Side-chain recognition between a helical minibinder and carbon monoxide dehydrogenase subunit G

The starting design was a 70-residue minibinder that laid two helices against carbon monoxide dehydrogenase subunit G from an unclassified member of the Caldilineaceae. All structures and binding effects described here were computed, and none was measured.

Target sequence, possibly one domain of the full protein: MEITGDVHLDYPQEDVWNALMDPEFVAKVIPGCDSLIPKDDPDTFASDLRIKIGPIRGKFKADVVRHGVEPMDRFVLDVSAKGPTGFMGGSGRIELEPDGIGTVLRYACTVNVGGRIARVGQRLVSTATKTVINRSLDGFRDELDATLRARVGTE

Starting design: SAEELREQAINLIIAGYELELEAKIIIEKAKKSGKKLSKEQREEVRDTLQLAKNHFEYAKLVLEELKALQ

Here is the predicted structure of the unmutated complex.
């Protein structure tokens, strides 16, 4: 079960990359993400997630591992989250490509659920995951606008 | 579609009943062994029953959407 897509962003690749590499920026744009805190390794993170996806509700504690980092170009995130009635895991690839003065972000990810929450079925999980991705990307664009718009006004 | 919403609602209801059964099995095993439920088992039963309730609540929303299409 692989979910893929791409989105165009009206910002230079370096700006998009720097935002993706900043855990505080990323935590702001992911629905339900209360924190994204580096562990003893700067490419591993702990996160508290408040999840509300159909019948799945609760606090999940997640471990995030960032790897395959090619600066300005691509990286992979592996996520493992545990909650009261089950667990969720996944892997996501993000790749950036210049597009004129802007950037195309391409993503590919997989999500698996286990334990009692897996009874919700793969179709609902897939639909809900795509919704979360779309909201995250909308939030990402909005946060880029908020962060970078003032820069335009000072030139 | 109406057919997709109906299938979704049925699956949510079935999952809710299966979750209730799982919680009842935990309680029944404790009764047969003569042991009281541990704190962890009580929390597991509570959380599982809440998940079942969430399935039924979400199924109601799906059925309301289905009714609006008809």
């Amino acid at each position: 079960m692989e979910i893929t897509g791409d989105v165009h962003l009206d910002y230079p690749q370096e700006d998009v990359w720097n935002a993706l590499m900043d855990p505080e920026f990323v935590a702001k744009v992911i629905p339900g993400c209360d924190s994204l805190i580096p562990k003893d390794d700067p490419d591993t993170f702990a996160s508290d997630l408040r999840i509300k996806i159909g019948p799945i509700r609760g606090k999940f504690k997640a471990d995030v591992v960032r790897h395959g980092v090619e600066p300005m170009d691509r990286f992979v995130l592996d996520v493992s989250a545990k909650g009261p009635t089950g667990f969720m895991g996944g892997s996501g690839r993000i790749e950036l490509e210049p597009d004129g003065i802007g950037t195309v972000l391409r993503y590919a990810c997989t999500v698996n659920v286990g334990g009692r929450i897996a009874r919700v079925g793969q179709r609902l999980v897939s639909t809900a995951t795509k919704t979360v991705i779309n909201r995250s990307l909308d939030g990402f664009r909005d946060e880029l606008d908020a962060t970078l718009r003032a820069r335009v006004g000072t030139e | 579609s109406a057919e997709e919403l109906r299938e979704q609602a049925i699956n949510l209801i079935i999952a809710g009943y299966e979750l209730e059964l799982e919680a009842k099995i935990i309680i029944e095993k404790a009764k047969k062994s003569g042991k009281k439920l541990s704190k962890e088992q009580r929390e597991e039963v509570r959380d599982t029953l809440q998940l079942a309730k969430n399935h039924f609540e979400y199924a109601k929303l799906v059925l309301e959407e289905l009714k609006a299409l008809q």

The binder faced a helical stretch of the target bearing R116, I117, R119, V120, R123 and L124, together with loops containing G54, P55, P84 and T85 and the strand residue R57. On the binder's first helix, E7 formed a salt bridge with target R123, E18 with R119, and E22 with both R116 and R119. Binder L12 rested on target P55, A15 on R119, and L19 on R116 and R119.

On the binder's second helix, E44 paired with target R116, T48 hydrogen-bonded to the same arginine, and D47 lay against P84. Binder L51 met target T85, R116 and I117. Binder N54 made a hydrogen bond to the backbone of target P55 and touched R57, while binder H55 lay on target P55 and binder Y58 covered target G54, P55 and L124.

At each step, a script made one or more substitutions in the running best, which was initially the starting design, and the variant was compared with it. All substitutions refer to binder positions.

Step 1. N11Q ranked worse than the starting design. Binder N11, on the first helix, had made no persistent contact with the target, yet with glutamine there the binder could not be placed with confidence. The substitution kept the amide and added only one methylene group, and the contacts offered no explanation for the decline. The starting design remained the running best.

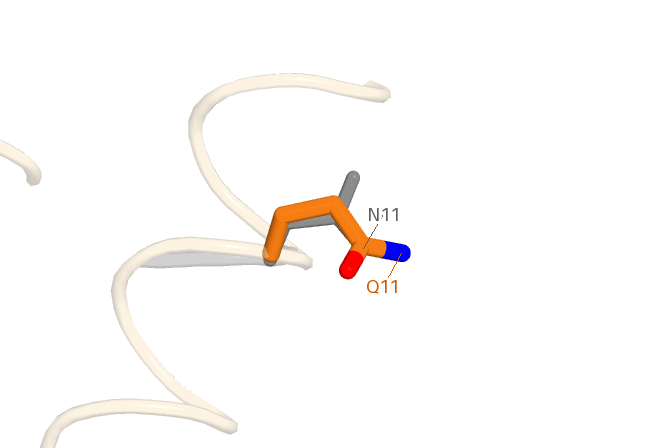
N11Q is overlaid on the earlier design's pose, with the old side chain in gray and the new one in orange; target residues, blue in the close-ups, are too distant to be drawn here. Throughout, dashed lines are the polar contacts of just the one model drawn; only those that persist from model to model count as bonds in the text.

Step 2. T48I was expected to be a stronger binder. Threonine on the second helix had both hydrogen-bonded to target R116 and lain against it, and isoleucine gave up the bond while keeping the packing. An arginine has a hydrocarbon stem beneath its charged tip, and the larger nonpolar side chain may have suited that surface better. Binder E4 also gained a salt bridge with target R123, so the benefit need not have been entirely local. T48I entered the running best.

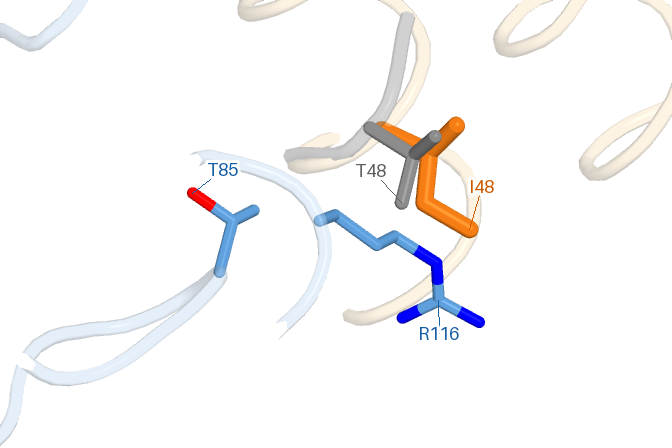
T48I is shown with target T85 and R116.

Step 3. E22D was inferior by the score. Like the glutamate it replaced on the first helix, aspartate formed salt bridges with target R116 and R119, but binder E44 no longer packed against R116. The shorter acid may have held the arginines in a less favorable arrangement, which suggested that reach mattered as well as charge. Glutamate was retained.

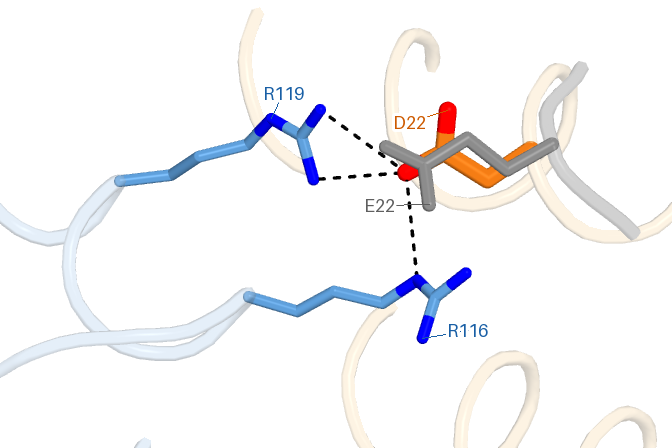
E22D is shown with target R116 and R119.

Step 4. E4K ranked far worse. Binder E4, near the start of the first helix, had been paired with target R123, whereas the lysine variant had no reliable docking arrangement. Reversing the charge removed an attraction and probably introduced repulsion from this arginine-rich face. The substitution was discarded.

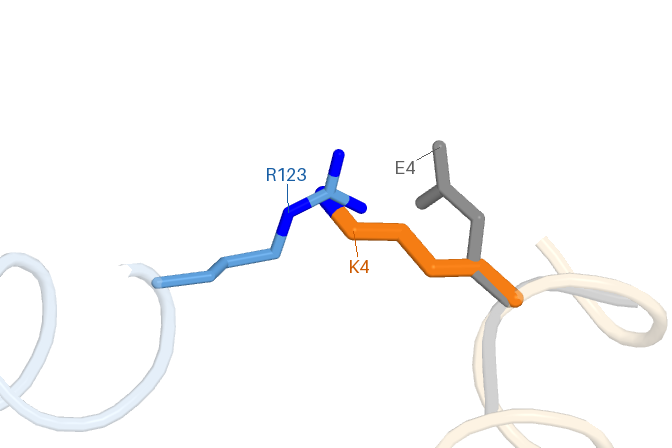
E4K is superimposed on the earlier design's pose beside target R123.

Step 5. With D47L, the design was expected to be a much weaker binder. Aspartate on the second helix had only grazed target P84 and T85, but replacing it with leucine left the position of the whole binder uncertain. Such light contacts did not account for the size of the loss. The negative charge may have been useful near a basic surface, or the branched leucine may have fitted poorly beside the loop. D47 stayed.

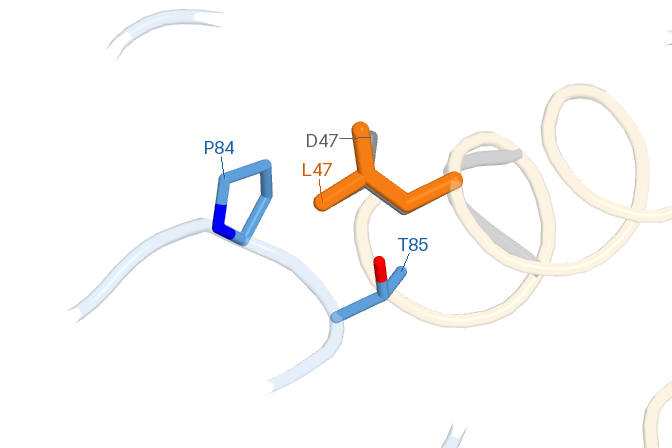
D47L is overlaid on the earlier design's pose near target P84 and T85.

Step 6. A15E proved far inferior by the score. The methyl group of binder A15, on the first helix, had rested against target R119, and no dependable complex emerged with glutamate in its place. Although an acid beside an arginine can look attractive, this position probably lay too close to the target to accommodate a long, charged side chain. The running best kept its alanine.

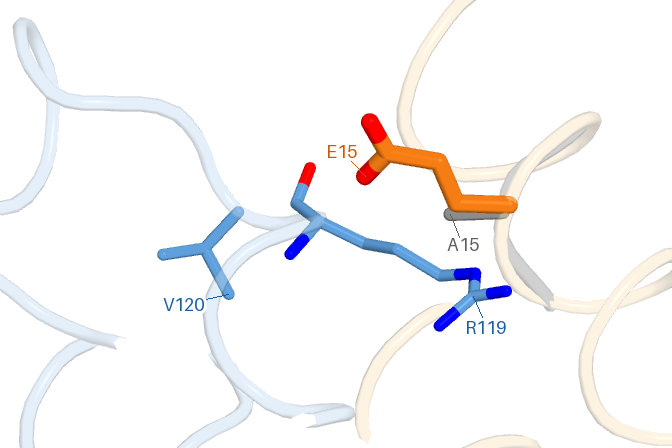
A15E is laid onto the earlier design's pose with target R119 and V120.

Step 7. E22F ranked far below the running best. Phenylalanine could make neither of the salt bridges that binder E22 had formed with target R116 and R119, and the variant did not settle convincingly on the target. Aromatic rings can stack against arginine, but here a ring was apparently a poor replacement for a carboxylate shared between two positive charges. Together with step 3, this pointed to a need for both the charge and the length of glutamate, which was kept.

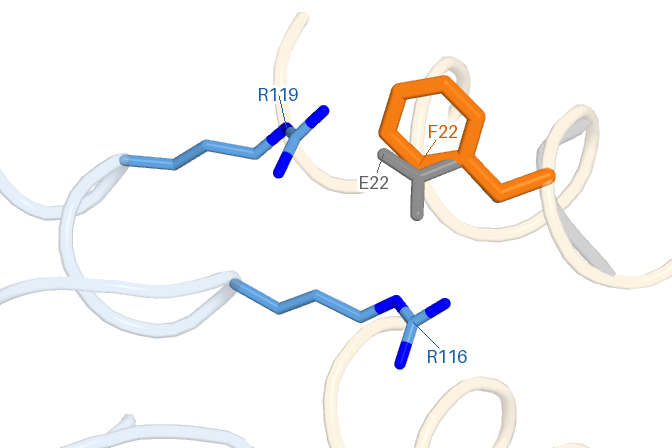
E22F is superimposed on the earlier design's pose with target R116 and R119.

Step 8. L51G was predicted to bind much more weakly. Leucine on the second helix had fitted against target T85, R116 and I117, spanning a loop and the helical stretch. With glycine, the binding arrangement became uncertain. Removing the side chain presumably left a gap in the nonpolar packing, and the flexibility of glycine may also have loosened the helix. L51 was retained.

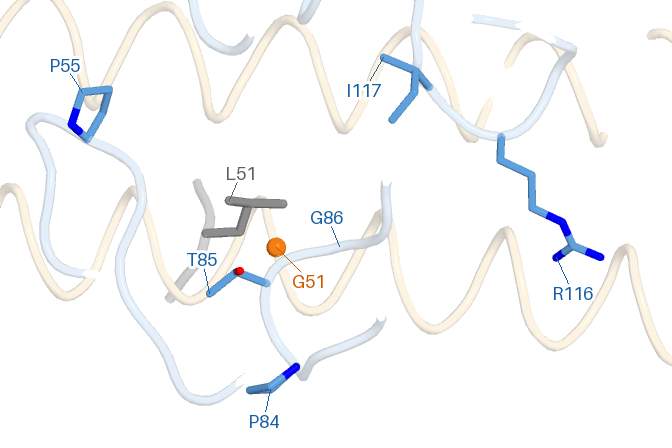
L51G is shown among target P55, P84, T85, G86, R116 and I117.

Step 9. By the score, L19M was far inferior. Binder L19, on the first helix, had lain against target R116 and R119, while the methionine variant could not be docked reliably. Both residues are hydrophobic and similar in volume, so the loss may have reflected shape: compact, branched leucine perhaps supported the two arginines in a way that a longer, flexible chain could not. The substitution was not adopted.

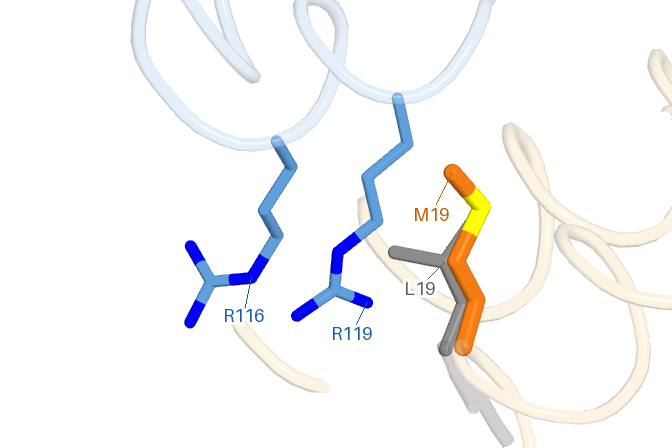
L19M is shown with target R116 and R119.

Step 10. H55M ranked better. Histidine on the binder's second helix had touched only target P55, whereas methionine kept that contact and extended to target R119 and V120. Its flexible, nonpolar chain appeared well suited to the space between the proline loop and the target helix. Binder L12 lost its contact with P55, but the net result was favorable, and H55M joined T48I in the running best.

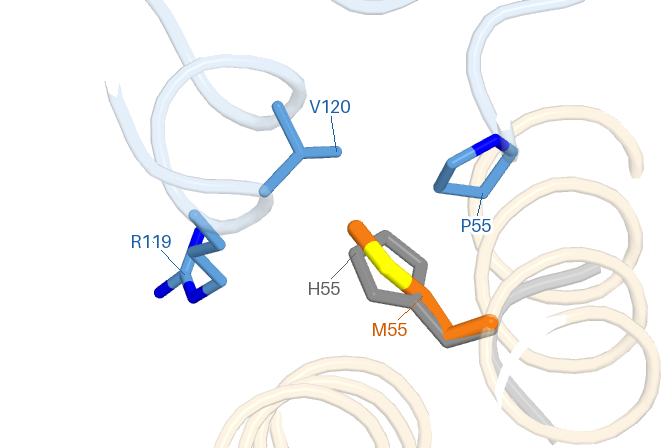
H55M is shown with target P55, R119 and V120.

Step 11. N11Q, now made in the design carrying T48I+H55M, ranked about level with the running best. Where asparagine had made no lasting contact, glutamine brushed target R119 and G121, apparently too lightly to matter. The contrast with step 1 showed that the predicted effect of a substitution could depend on the rest of the binder. The running best was unchanged.

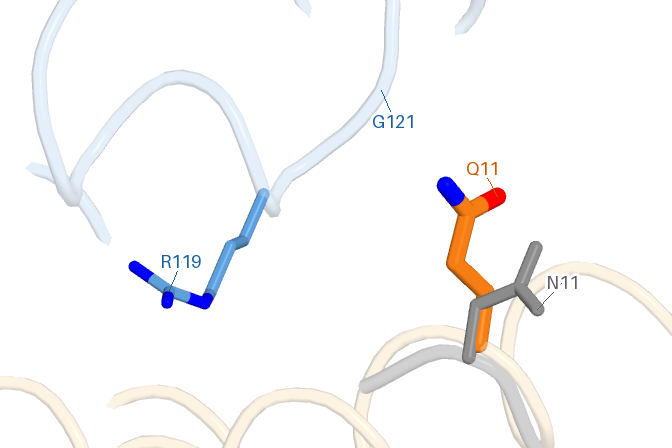
N11Q is shown near target R119 and G121.

Step 12. L61K left the score essentially unchanged. Leucine on the second helix had not engaged the target consistently, and lysine brought a positive charge close to target R57. Binder E4 also lost both its packing and its salt bridge with target R123. Neither change carried an evident net cost, suggesting that position 61 was tolerant and that the E4 salt bridge was dispensable in this design. The substitution was set aside.

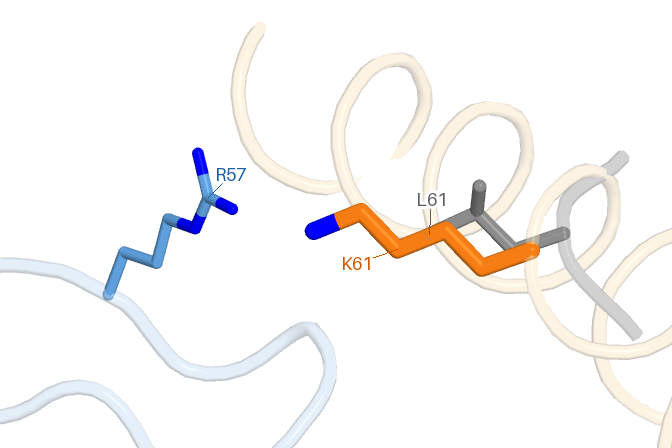
L61K is shown beside target R57.

Step 13. M55W was expected to be a far weaker binder. Tryptophan kept the contacts of methionine with target P55, R119 and V120, reached I117, and added a hydrogen bond to the backbone of P55. Elsewhere, however, binder N54 lost its own hydrogen bond and packing with P55, and binder E18 lost its salt bridge with R119. The large, rigid ring seemed to have gained its contacts by disturbing those of its neighbors. Methionine remained in the running best.

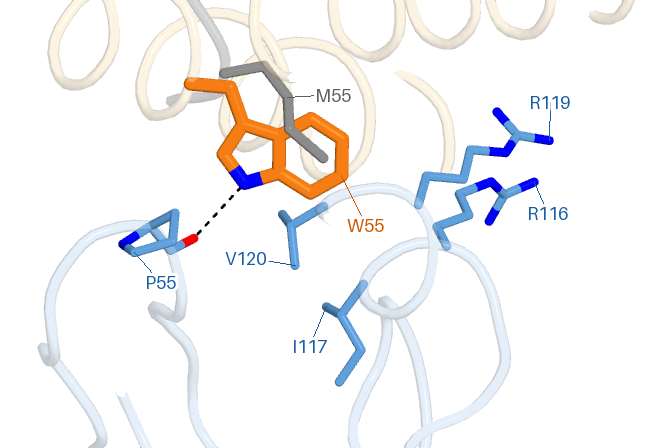
M55W is shown among target P55, R116, I117, R119 and V120.

Step 14. Q41E+I48T+M55H ranked far worse, and the model gave no trustworthy placement for the binder. All three positions lay on the second helix. Binder Q41 had made no regular target contact, whereas I48 had packed against target R116 and M55 against target P55, R119 and V120. Undoing both earlier gains was a plausible cause, but the share of each substitution, including Q41E, could not be separated. None was carried forward.

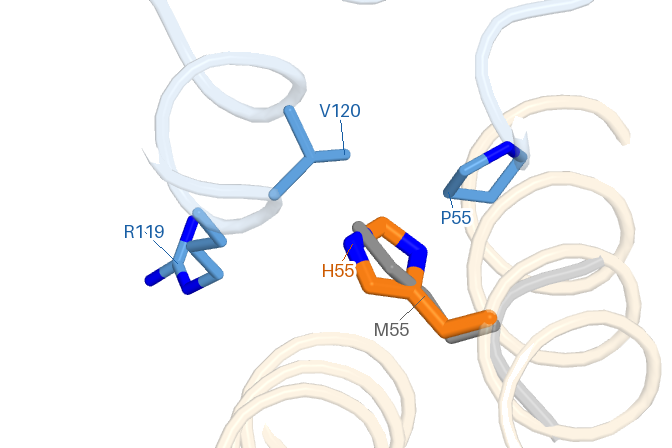
M55H, one of the substitutions in this step, is overlaid on the earlier design's pose with target P55, R119 and V120.

Step 15. A15G was expected to bind about as well as the running best. Without the alanine methyl group, packing against target R119 dwindled to a faint touch. Set beside the outcome for glutamate in step 6, this suggested that smallness mattered more at position 15 than the contact itself. Alanine stayed in the running best.

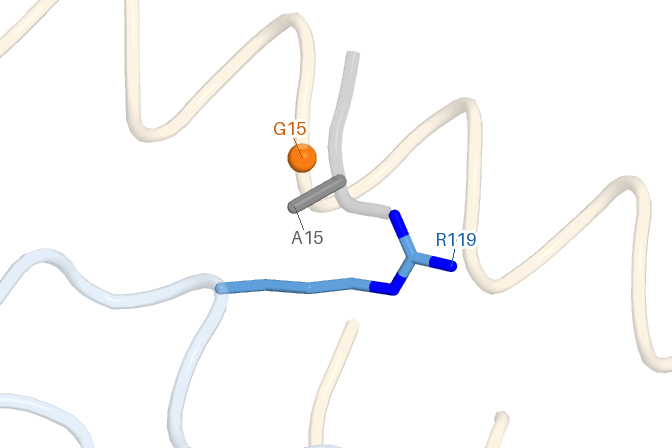
A15G is shown next to target R119.

Step 16. Y58H was neither clearly superior nor clearly inferior by the score. Histidine on the second helix preserved the contacts of tyrosine with target G54 and P55 but did not reach L124, and binder E4 ceased to pack against target R123. A smaller ring was apparently enough to cover the loop. With no gain from the exchange, tyrosine was kept.

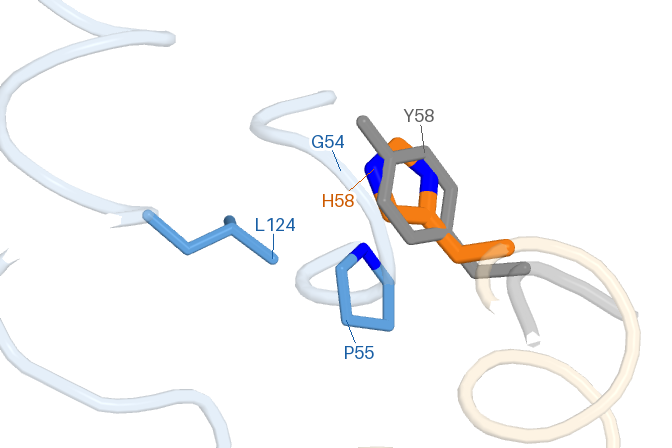
Y58H is shown with target G54, P55 and L124.

Step 17. N11Q+A15G+L61K ranked better than the running best. Binder Q11, replacing an asparagine with no sustained contact, lightly touched target R119, V120 and G121. Binder G15 only skimmed target R119, where alanine had packed, and K61, like the leucine before it, made no persistent contact. Binder L12 gained packing against target V120. Each substitution had been roughly neutral alone in the same background, so the gain belonged to the combination. One possible reading was that the first helix settled slightly differently, allowing L12 to reach the valine. All three were carried forward.

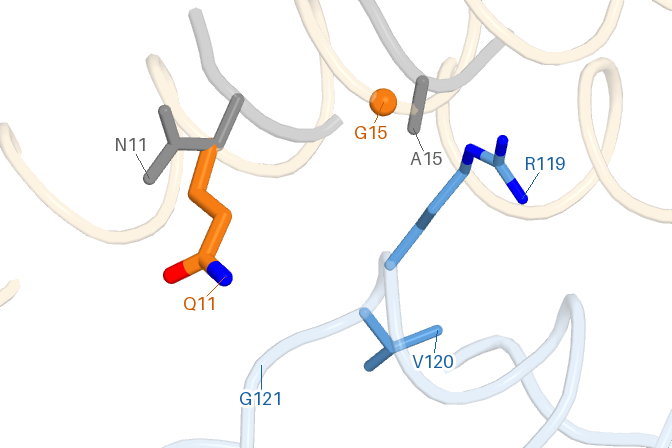
N11Q and A15G are shown with target R119, V120 and G121.

The design from step 17 was the best overall. It differed from the start by N11Q+A15G+T48I+H55M+L61K, ranked far better than the starting design, and had a confidently predicted interface.

Final design: SAEELREQAIQLIIGGYELELEAKIIIEKAKKSGKKLSKEQREEVRDILQLAKNMFEYAKKVLEELKALQ

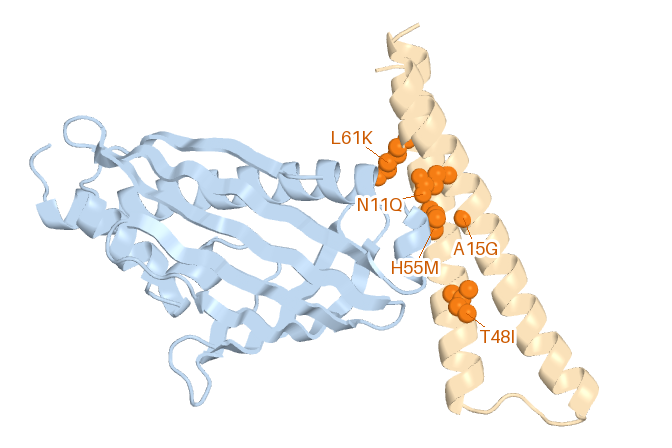
The whole final complex is shown with the target in pale blue, the binder in pale orange, and the side chains that differ from the start as orange spheres.

Overall, the predictions favored a binder that met both the charged tips and the nonpolar stems of target R116 and R119. Binder E18, E22 and E44 supplied the salt bridges, with glutamate preferred over aspartate or phenylalanine at position 22. Packing was best served by leucine at binder positions 19 and 51, isoleucine at 48, and methionine at 55, the last linking target P55 to R119 and V120. Around these, binder L12 lay on target V120 and L124, binder N54 hydrogen-bonded to the backbone of target P55, and either tyrosine or histidine at position 58 covered the G54 and P55 loop. Position 15 called for a small residue, alanine or glycine, while Q11, G15 and K61 helped only as a set.

The predictions disfavored a positive charge at binder position 4 near target R123, leucine in place of D47, glutamate at 15, methionine at 19, removal of the side chain at 51, and the bulk of tryptophan at 55. What they favored on this target was well-placed acids around the arginines and nonpolar side chains that filled the available space without displacing neighboring contacts.